The target was peptidoglycan recognition protein 2 from Deltocephalinae.

Target sequence: MVGLTRSQGPGSASEDPQMFVVTRKQWNAHPPGKKTRDLSLPVANIRFTHTGTSPCGTFDECKKTLKKIQFEHMDTLGHNDICHNFMIGGQGWVFEGRGWSHEPDMPSMYSEGNSQSLQIAYIGDFEDEAPPPELLKAAMEIVVYITRKRMIFHFFKGIHLN

Starting binder sequence: MSLDDFLAQYFLWVFKETLPDKDPSNVEDIFISEEDTDDDDIFYQIVILQLKDPKSDIIYTFFIFINDEKMKVKIKLVDTEEEDV

Backbone model:
């Protein structure tokens, strides 16, 4: 059983967890092209990646960066929308990509979407180093949210690090 | 990076920030306990982290308490002298 699920039952909590999101409207996302495939909840996986771009420090920088990423994904790589469900940048802001309703894609031109997956991307280049703490905290808030809302089938029970 | 990898990354960071005199590379296991809530405690989830002393057979067990409503974290050492439990 996931660690956040039991006391209040599905869908009836008196104090449901909240997730604050910068909506597509707030960052001026371009509308999706064709309809992307619907995301089935609960998901089986959450995948964390990064955009491979410069990080953004201000709200305006993050918006500009996301618009460039969306353009690259749609116009250069041929996807129907920015590929990620959510993007995390700046001082720990969570930006709505495909949200809870649509499957992510890999930003590769020839990738198929991954059914039963949620994809979260840090805005920045974190191949060789971890994201800053404010981004890690925001990501953990999403994990807590999805777990408490029972939007993921499986919660981690143990990691052996040998 | 998978969810499991992220959780390890996150809780090792919490461990390092809370106990800077301990080396997180000595952590061997992280367990996330569900439904281990005390009614007199505000923490919702307990993460059990086991650190093995590289020079001995002593395993140190740390409890990390997470208040999931405010994301507040508290860590507590539950010391074990020998590996016999």
């Amino acid at each position: 059983m996931v660690g956040l699920t039991r006391s209040q039952g599905p869908g009836s909590a008196s104090e449901d967890p909240q997730m604050f999101v910068v909506t597509r409207k707030q960052w001026n996302a371009h509308p999706p092209g064709k309809k992307t495939r619907d995301l089935s909840l609960p998901v089986a996986n959450i995948r964390f990646t990064h955009t491979g771009t410069s990080p953004c420090g201000t709200f305006d920088e993050c918006k500009k960066t996301l618009k460039k990423i969306q353009f690259e994904h749609m116009d250069t790589l041929g996807h129907n929308d920015i590929c990620h469900n959510f993007m995390i940048g700046g001082q720990g802001w969570v930006f709505e990509g495909r949200g809870w309703s649509h499957e992510p894609d890999m930003p590769s031109m020839y990738s198929e979407g991954n059914s039963q997956s949620l994809q979260i991307a840090y805005i920045g280049d974190f191949e060789d180093e971890a994201p800053p703490p404010e981004l890690l905290k925001a990501a953990m808030e999403i994990v807590v949210y999805i777990t408490r809302k029972r939007m993921i089938f499986h919660f981690f029970k143990g990691i052996h690090l040998n | 990076m998978s969810l499991d990898d992220f959780l390890a990354q996150y809780f090792l960071w919490v461990f390092k920030e809370t106990l800077p005199d301990k080396d997180p590379s000595n952590v061997e296991d992280i367990f996330i306990s569900e439904e281990d809530t005390d009614d007199d405690d505000i923490f919702y989830q307990i993460v059990i982290l086991q650190l093995k002393d590289p020079k001995s057979d002593i395993i140190y067990t740390f409890f990390i308490f997470i208040n999931d409503e405010k994301m507040k974290v508290k860590i507590k050492l539950v010391d074990t002298e020998e590996e016999d439990v």

All structures and binding outcomes described here were computed, and none was tested experimentally.

The first design combined Leu3→Met and Asp4→Thr in the binder's first helix, and predicted binding was weaker. Leu3 had rested against target Ile46, Phe48 and Val143. Methionine kept the backbone hydrogen bond to Ile46 but exchanged Val143 for Phe156, while Thr4 lay against target Ile159, which the aspartate had only grazed. The binder shifted, and its Gln45 left target Phe155. Neither edit could be blamed individually.

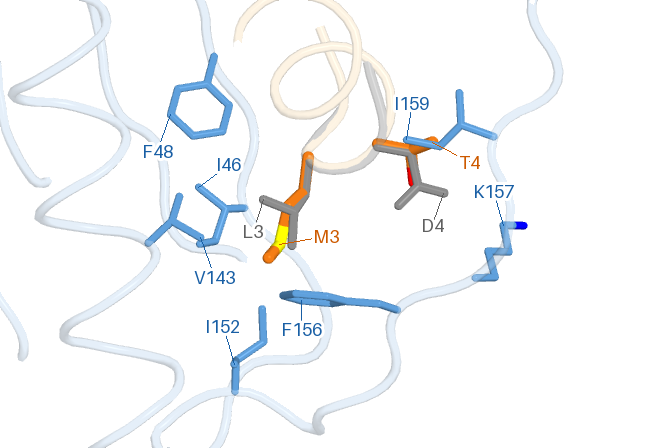
Leu3→Met and Asp4→Thr near target Ile46, Phe48, Val143, Phe156 and Ile159, with old side chains in gray, new ones in orange and target residues in blue. Only one of the repeated predictions is pictured each time, with dashes for its possible hydrogen bonds; the description keeps to bonds found in a majority of the models.

With Ser2→Glu, Phe6→Arg and Gln9→Met, predicted binding was much weaker, and no reliable complex emerged. In the binder's first helix, Phe6 had occupied a hydrophobic patch formed by target Phe48, Ala139, Met140 and Val143, and Gln9 had touched Leu136. Ser2 had made little contact. Placing a charge in the nonpolar patch was a likely cause, although it was not tested alone.

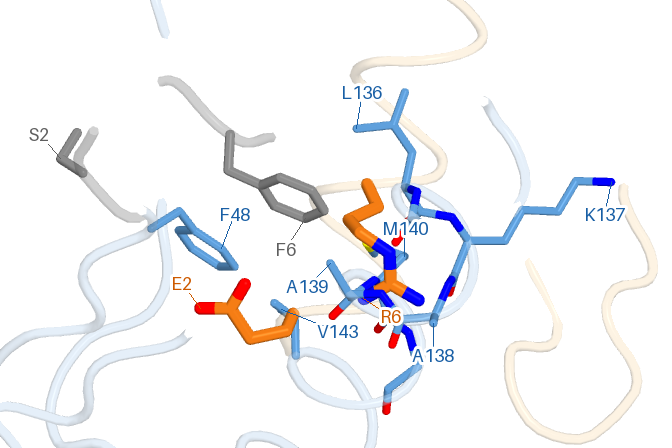
Phe6→Arg and Ser2→Glu laid onto the parent pose, with target Phe48, Ala139, Met140 and Val143.

Glu28→Asp and Glu69→Asn left predicted binding essentially unchanged. Binder residue 28, in the first strand, hydrogen-bonded to target Leu161 through its backbone, so the bond could survive a shorter side chain. Loop residue 69 went from no consistent contact to brushing target Pro17.

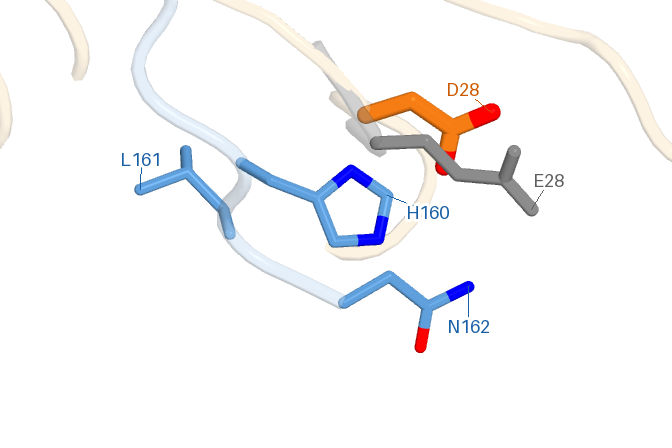
Glu28→Asp beside target His160, Leu161 and Asn162.

The single edit Phe6→Leu weakened predicted binding sharply, leaving no credible bound arrangement. Because leucine is also nonpolar, hydrophobicity alone appeared insufficient. The patch around target Phe48 and Met140 probably needed the size and flat surface of an aromatic ring.

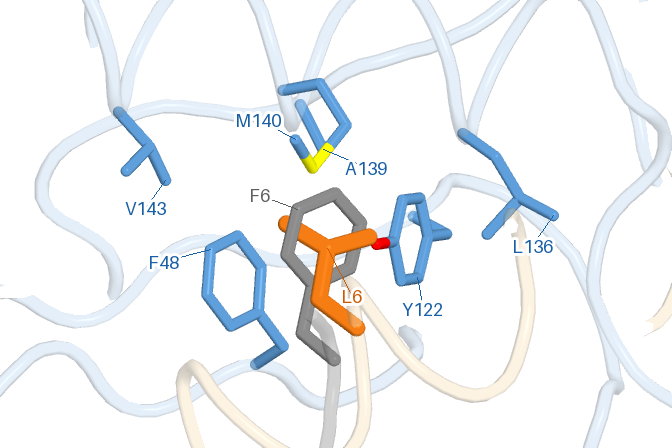
Phe6→Leu among target Phe48, Ala139, Met140 and Val143.

Asp4→Ala together with Ile30→Arg also gave far weaker predicted binding and an undefined pose. Binder Asp4 had been peripheral, whereas Ile30 had paired its backbone with target Ile159 and laid its side chain against Leu161. A charged arginine plausibly suited that nonpolar neighbor poorly.

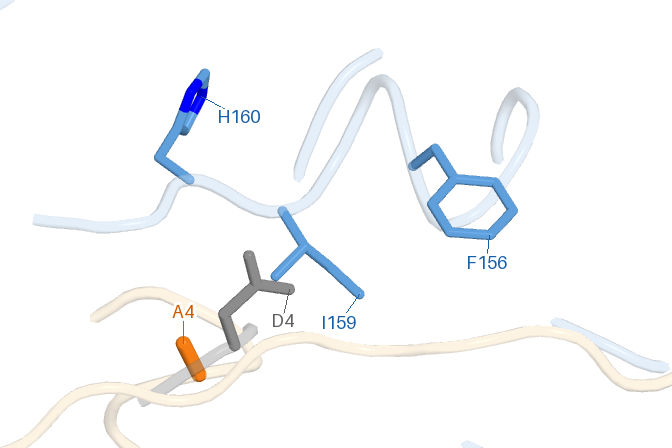
Asp4→Ala near target Phe156, Ile159 and His160.

The next design carried Glu28→Thr, Ile32→Asp and Asp68→Asn. Predicted binding was much weaker, and the binder could not be placed with confidence. Its Ile32 had contacted target Phe156 and formed a backbone hydrogen bond with Lys157, while its Asp68 had made a salt bridge to Arg148. The edits put a charge in place of a hydrophobic contact and removed the charge needed for that bridge, and either change could have mattered. Residue 28 had contributed through its backbone.

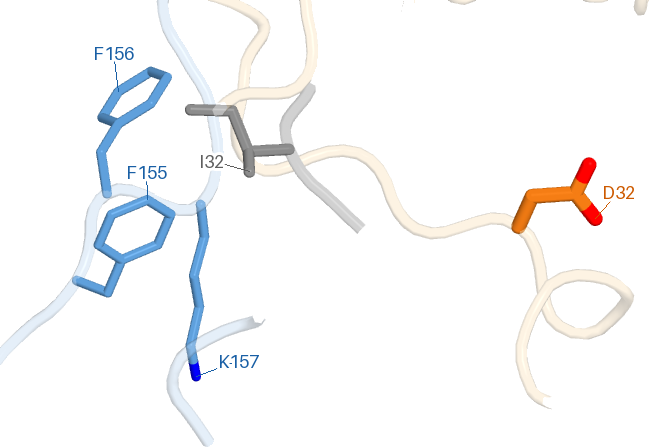
Ile32→Asp laid onto the parent pose, beside target Phe155, Phe156 and Lys157.

A large loss of predicted binding followed Asp4→Asn, Trp13→Phe and Ile30→Glu, again without a dependable pose. Binder Trp13 had covered Pro133, Leu136 and Lys137 on the target helix, and the smaller phenylalanine may have covered less. The design also introduced a charge at position 30, next to target Leu161. These effects could not be separated from each other or from the edit at position 4.

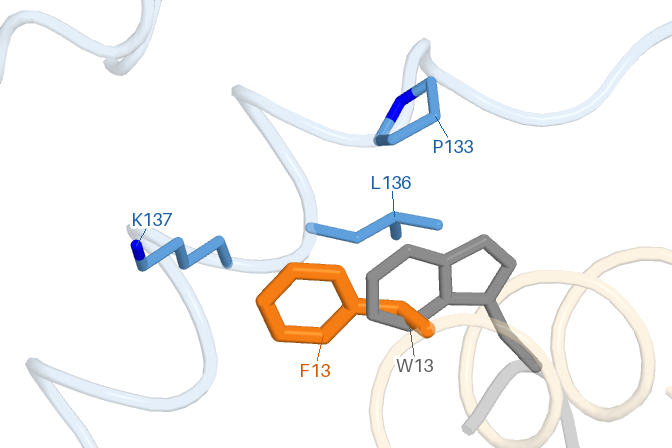
Trp13→Phe against target Pro133, Leu136 and Lys137.

Leu7→Val alone made predicted binding far weaker, and no convincing complex was obtained. Leu7 had reached from the binder's first helix to target Met140 and Phe156. Valine is shorter and less favorable in helices, so it may have left a gap or unsettled the helix.

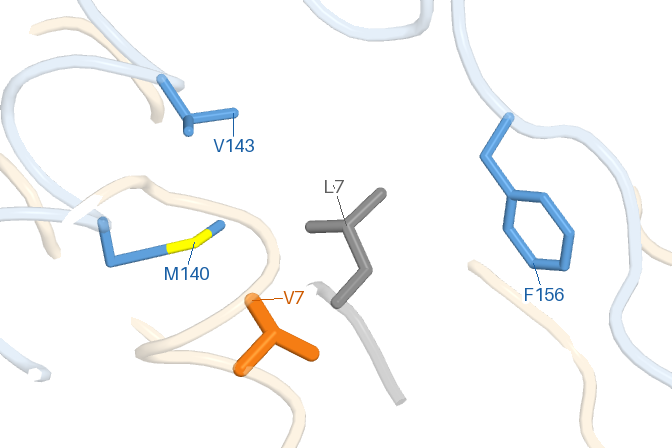
Leu7→Val laid onto the parent pose, near target Met140, Val143 and Phe156.

When Asp4→Ala was tested by itself, predicted binding was weaker. Alanine lost the aspartate's marginal contacts with target Phe156 and Ile159, and the binder moved, bringing its Ile66 against Val144. The contacts did not readily explain the decline. The milder result suggested that Ile30→Arg had contributed to the earlier collapse.

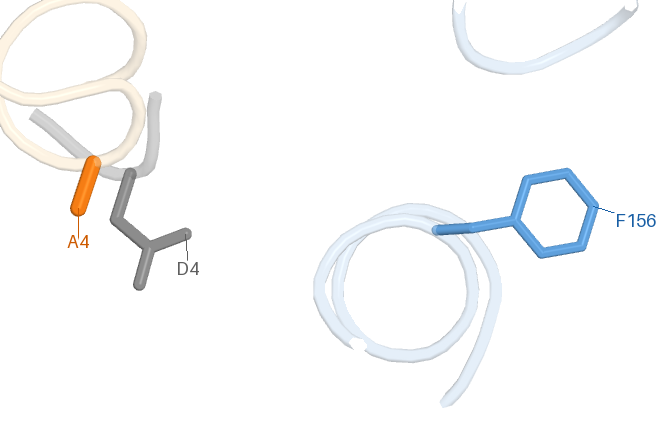
Asp4→Ala near target Phe156.

Predicted binding held steady with Leu7→Phe, Asp29→Ala and Thr37→Ser. Phe7 retained target Met140 and Phe156 and added Val143 and Ile159, suggesting that this site accepted a larger hydrophobic group more readily than a smaller one. However, Ala29 lost the hydrogen bond to target His160, and binder Leu12 and Val27 withdrew from Leu161 as the pose changed. Gains and losses may have cancelled. Position 37 stayed outside the interface, and the starting binder remained the parent sequence.

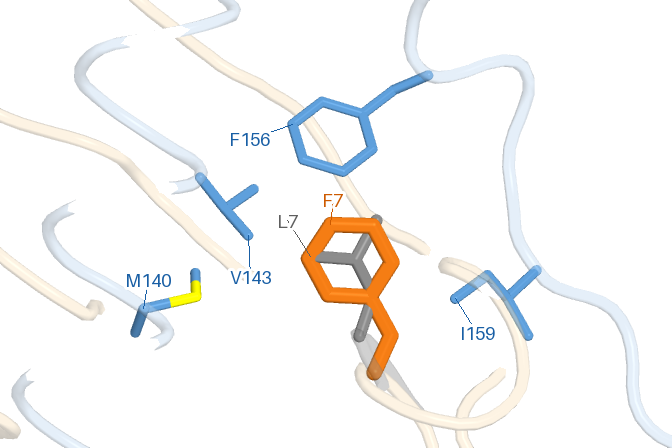
Leu7→Phe among target Met140, Val143, Phe156 and Ile159.

Gln45→Trp, in the binder's second strand, produced stronger predicted binding. Glutamine had touched only target Phe155, whereas tryptophan also reached Met140, Val144 and Thr147. The large indole ring probably filled a mostly nonpolar space that the polar glutamine had left open. The binder also resettled, with its Phe11 meeting target Met140 and its Phe43 meeting Arg148. This design became the parent sequence.

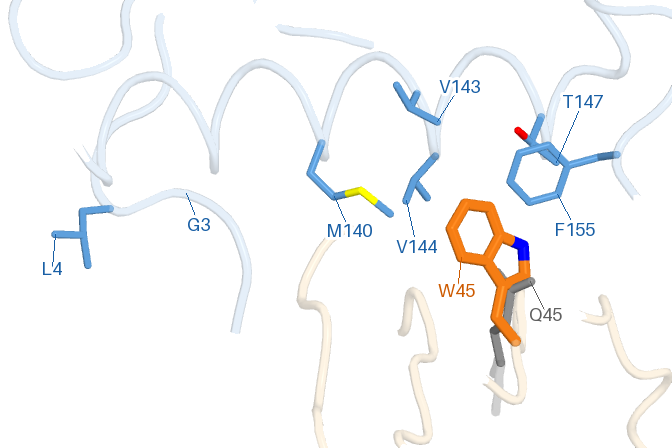
Gln45→Trp with target Met140, Val144, Thr147 and Phe155.

Asp29→Glu made no appreciable difference to predicted binding. The longer side chain preserved the hydrogen bond to target His160 and lay more closely against it, but binder Ile32 lost its backbone bond to Lys157. The edit was not retained.

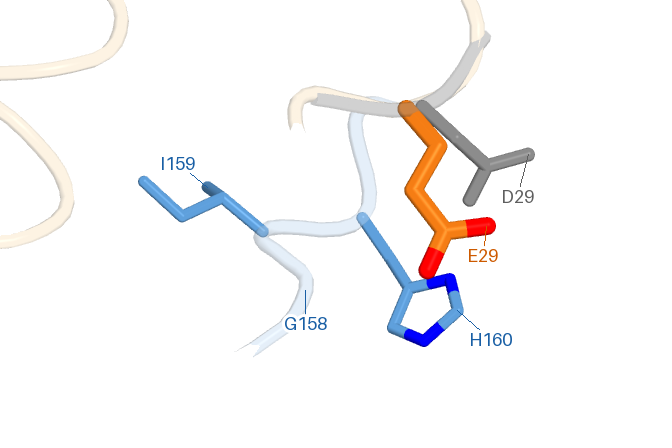
Asp29→Glu beside target Gly158, Ile159 and His160.

For Asp68→Glu, Glu69→Lys and Val73→Leu, predicted binding was stronger. Since the tryptophan edit, the binder's loop residue Asp68 had only skimmed target Val144 and Arg148. Glutamate restored the salt bridge to Arg148, presumably through its longer reach, and binder Glu34 formed another. Lys69 made no regular contact, while Leu73 lightly approached target Met140 and Glu141. Elsewhere, binder Leu7 gained contact with Ile159 and Trp45 lost Thr147. The salt bridges offered a plausible explanation, but no edit was isolated, and all three entered the parent sequence.

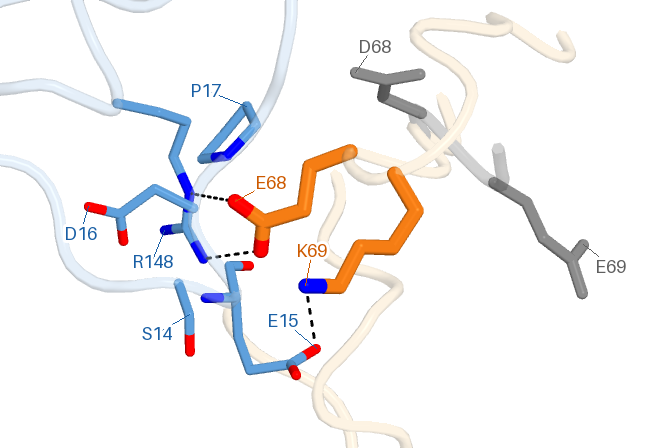
Asp68→Glu and Glu69→Lys near target Asp16, Pro17 and Arg148, with the old binder laid onto the new pose.

Ile30→Leu and Ile32→Gln, both in the binder's first strand, greatly weakened predicted binding and left the pose unresolved. The isoleucines had contacted target Leu161 and Phe155, respectively, while their backbones paired with Ile159 and Lys157. Losing strand-favoring, β-branched residues may have disturbed that pairing, and glutamine also made position 32 polar.

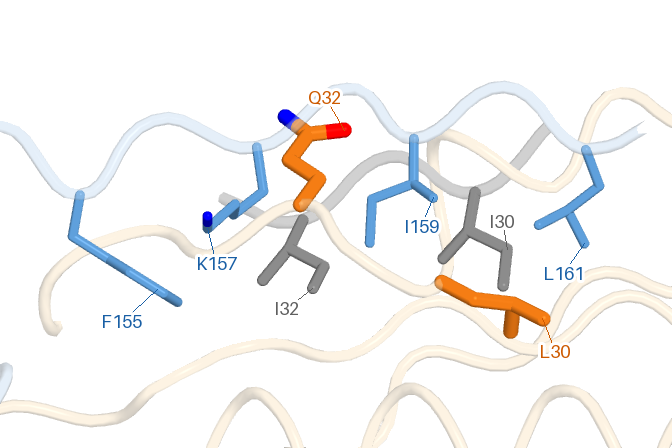
Ile30→Leu and Ile32→Gln laid onto the parent pose, with target Phe155, Lys157, Ile159 and Leu161.

On the updated parent sequence, Asp29→Glu again left predicted binding about the same and was not kept. Both acids touched and hydrogen-bonded to target His160, so the extra length seemed to add little.

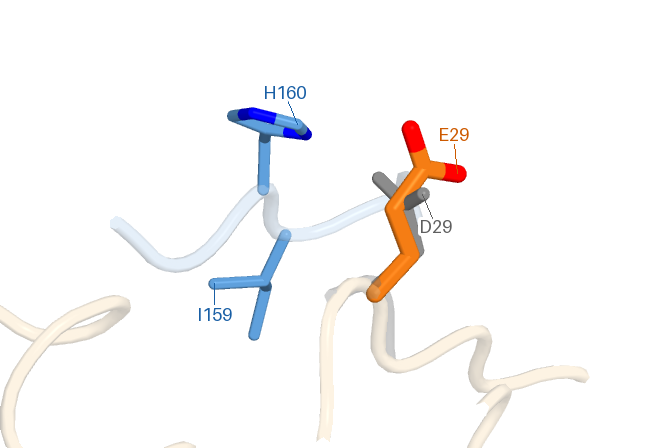
Asp29→Glu next to target Ile159 and His160.

Ser2→Thr was likewise neutral for predicted binding and was not adopted. Either small hydroxyl side chain, just ahead of the binder's first helix, made only glancing contact with target Ile46 and Phe48.

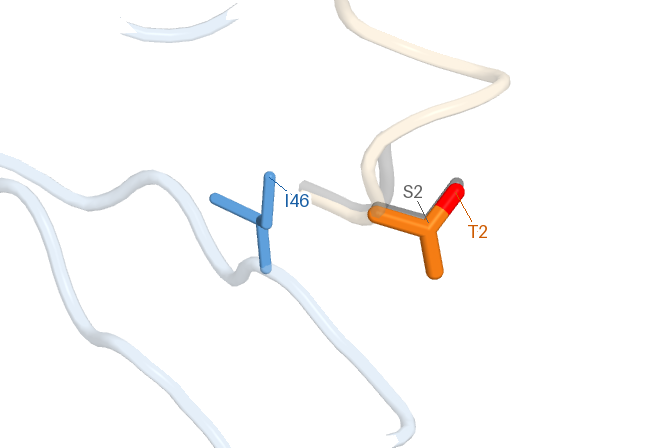
Ser2→Thr near target Ile46.

Predicted binding became much weaker with Asp4→Glu, Phe11→His and Ile66→Val, and no trustworthy pose remained. In the parent, binder Asp4 had touched target Ile159 and formed a salt bridge with Lys157, Phe11 had contacted Met140, and Ile66 had contacted Val144. A more polar ring and a shorter aliphatic group may have eroded the hydrophobic contacts, while glutamate may have altered the bridge's geometry. Their individual contributions were unknown.

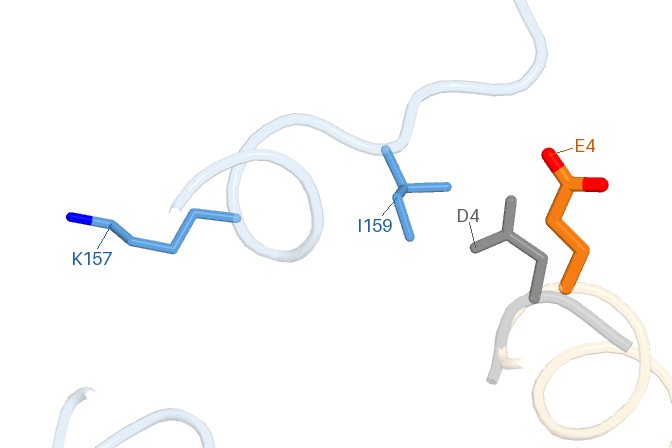
Asp4→Glu beside target Lys157 and Ile159.

Pairing Asp29→Glu with Asp53→Glu yielded stronger predicted binding, and both edits were kept. Binder Glu29 maintained the interactions with target His160, position 53 in the second strand stayed clear of the target, and Asp4 lost contact with Lys157. Since Asp29→Glu alone had been neutral on this parent, the gain appeared to require Asp53→Glu, alone or in combination. The contacts did not reveal why.

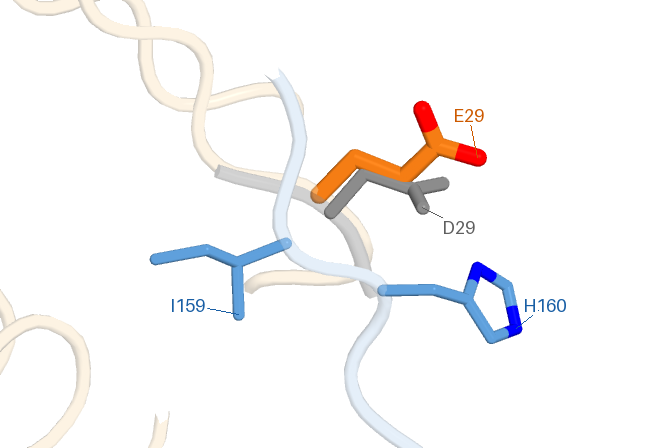
Asp29→Glu alongside target Ile159 and His160.

This last design was the best overall, with a confidently modelled interface and much stronger predicted binding than the starting binder. It carried Asp29→Glu, Gln45→Trp, Asp53→Glu, Asp68→Glu, Glu69→Lys and Val73→Leu.

Final binder sequence: MSLDDFLAQYFLWVFKETLPDKDPSNVEEIFISEEDTDDDDIFYWIVILQLKEPKSDIIYTFFIFINEKKMKLKIKLVDTEEEDV

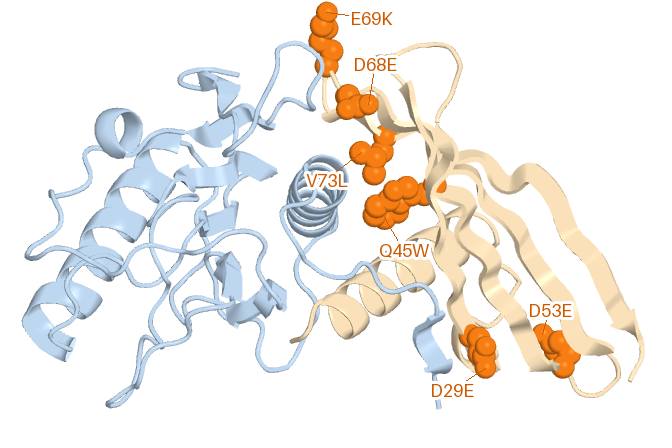
The final complex, with the target in pale blue, the binder in pale orange and side chains differing from the start as orange spheres.

Overall, the predictions favored broad hydrophobic coverage of the target surface around Phe48, Met140, Val143, Val144 and Phe155. On the binder, this meant an aromatic ring at position 6, leucine or possibly a larger nonpolar residue at 7, and tryptophan at 45, supported by Leu3, Phe11, Trp13 and Ile66. The best design also paired its first strand with target Ile159 and Leu161, kept isoleucines at 30 and 32, and offered an acid at 29 to His160. Its acidic residues at 34, 36 and 68 engaged target Arg148, and it retained Asp4, which was never replaced without a loss. The clearest edits to avoid were smaller side chains at 6 or 7. Charged or polar residues at 6, 11, 30 or 32 also appeared unfavorable, although they were tested only alongside other edits.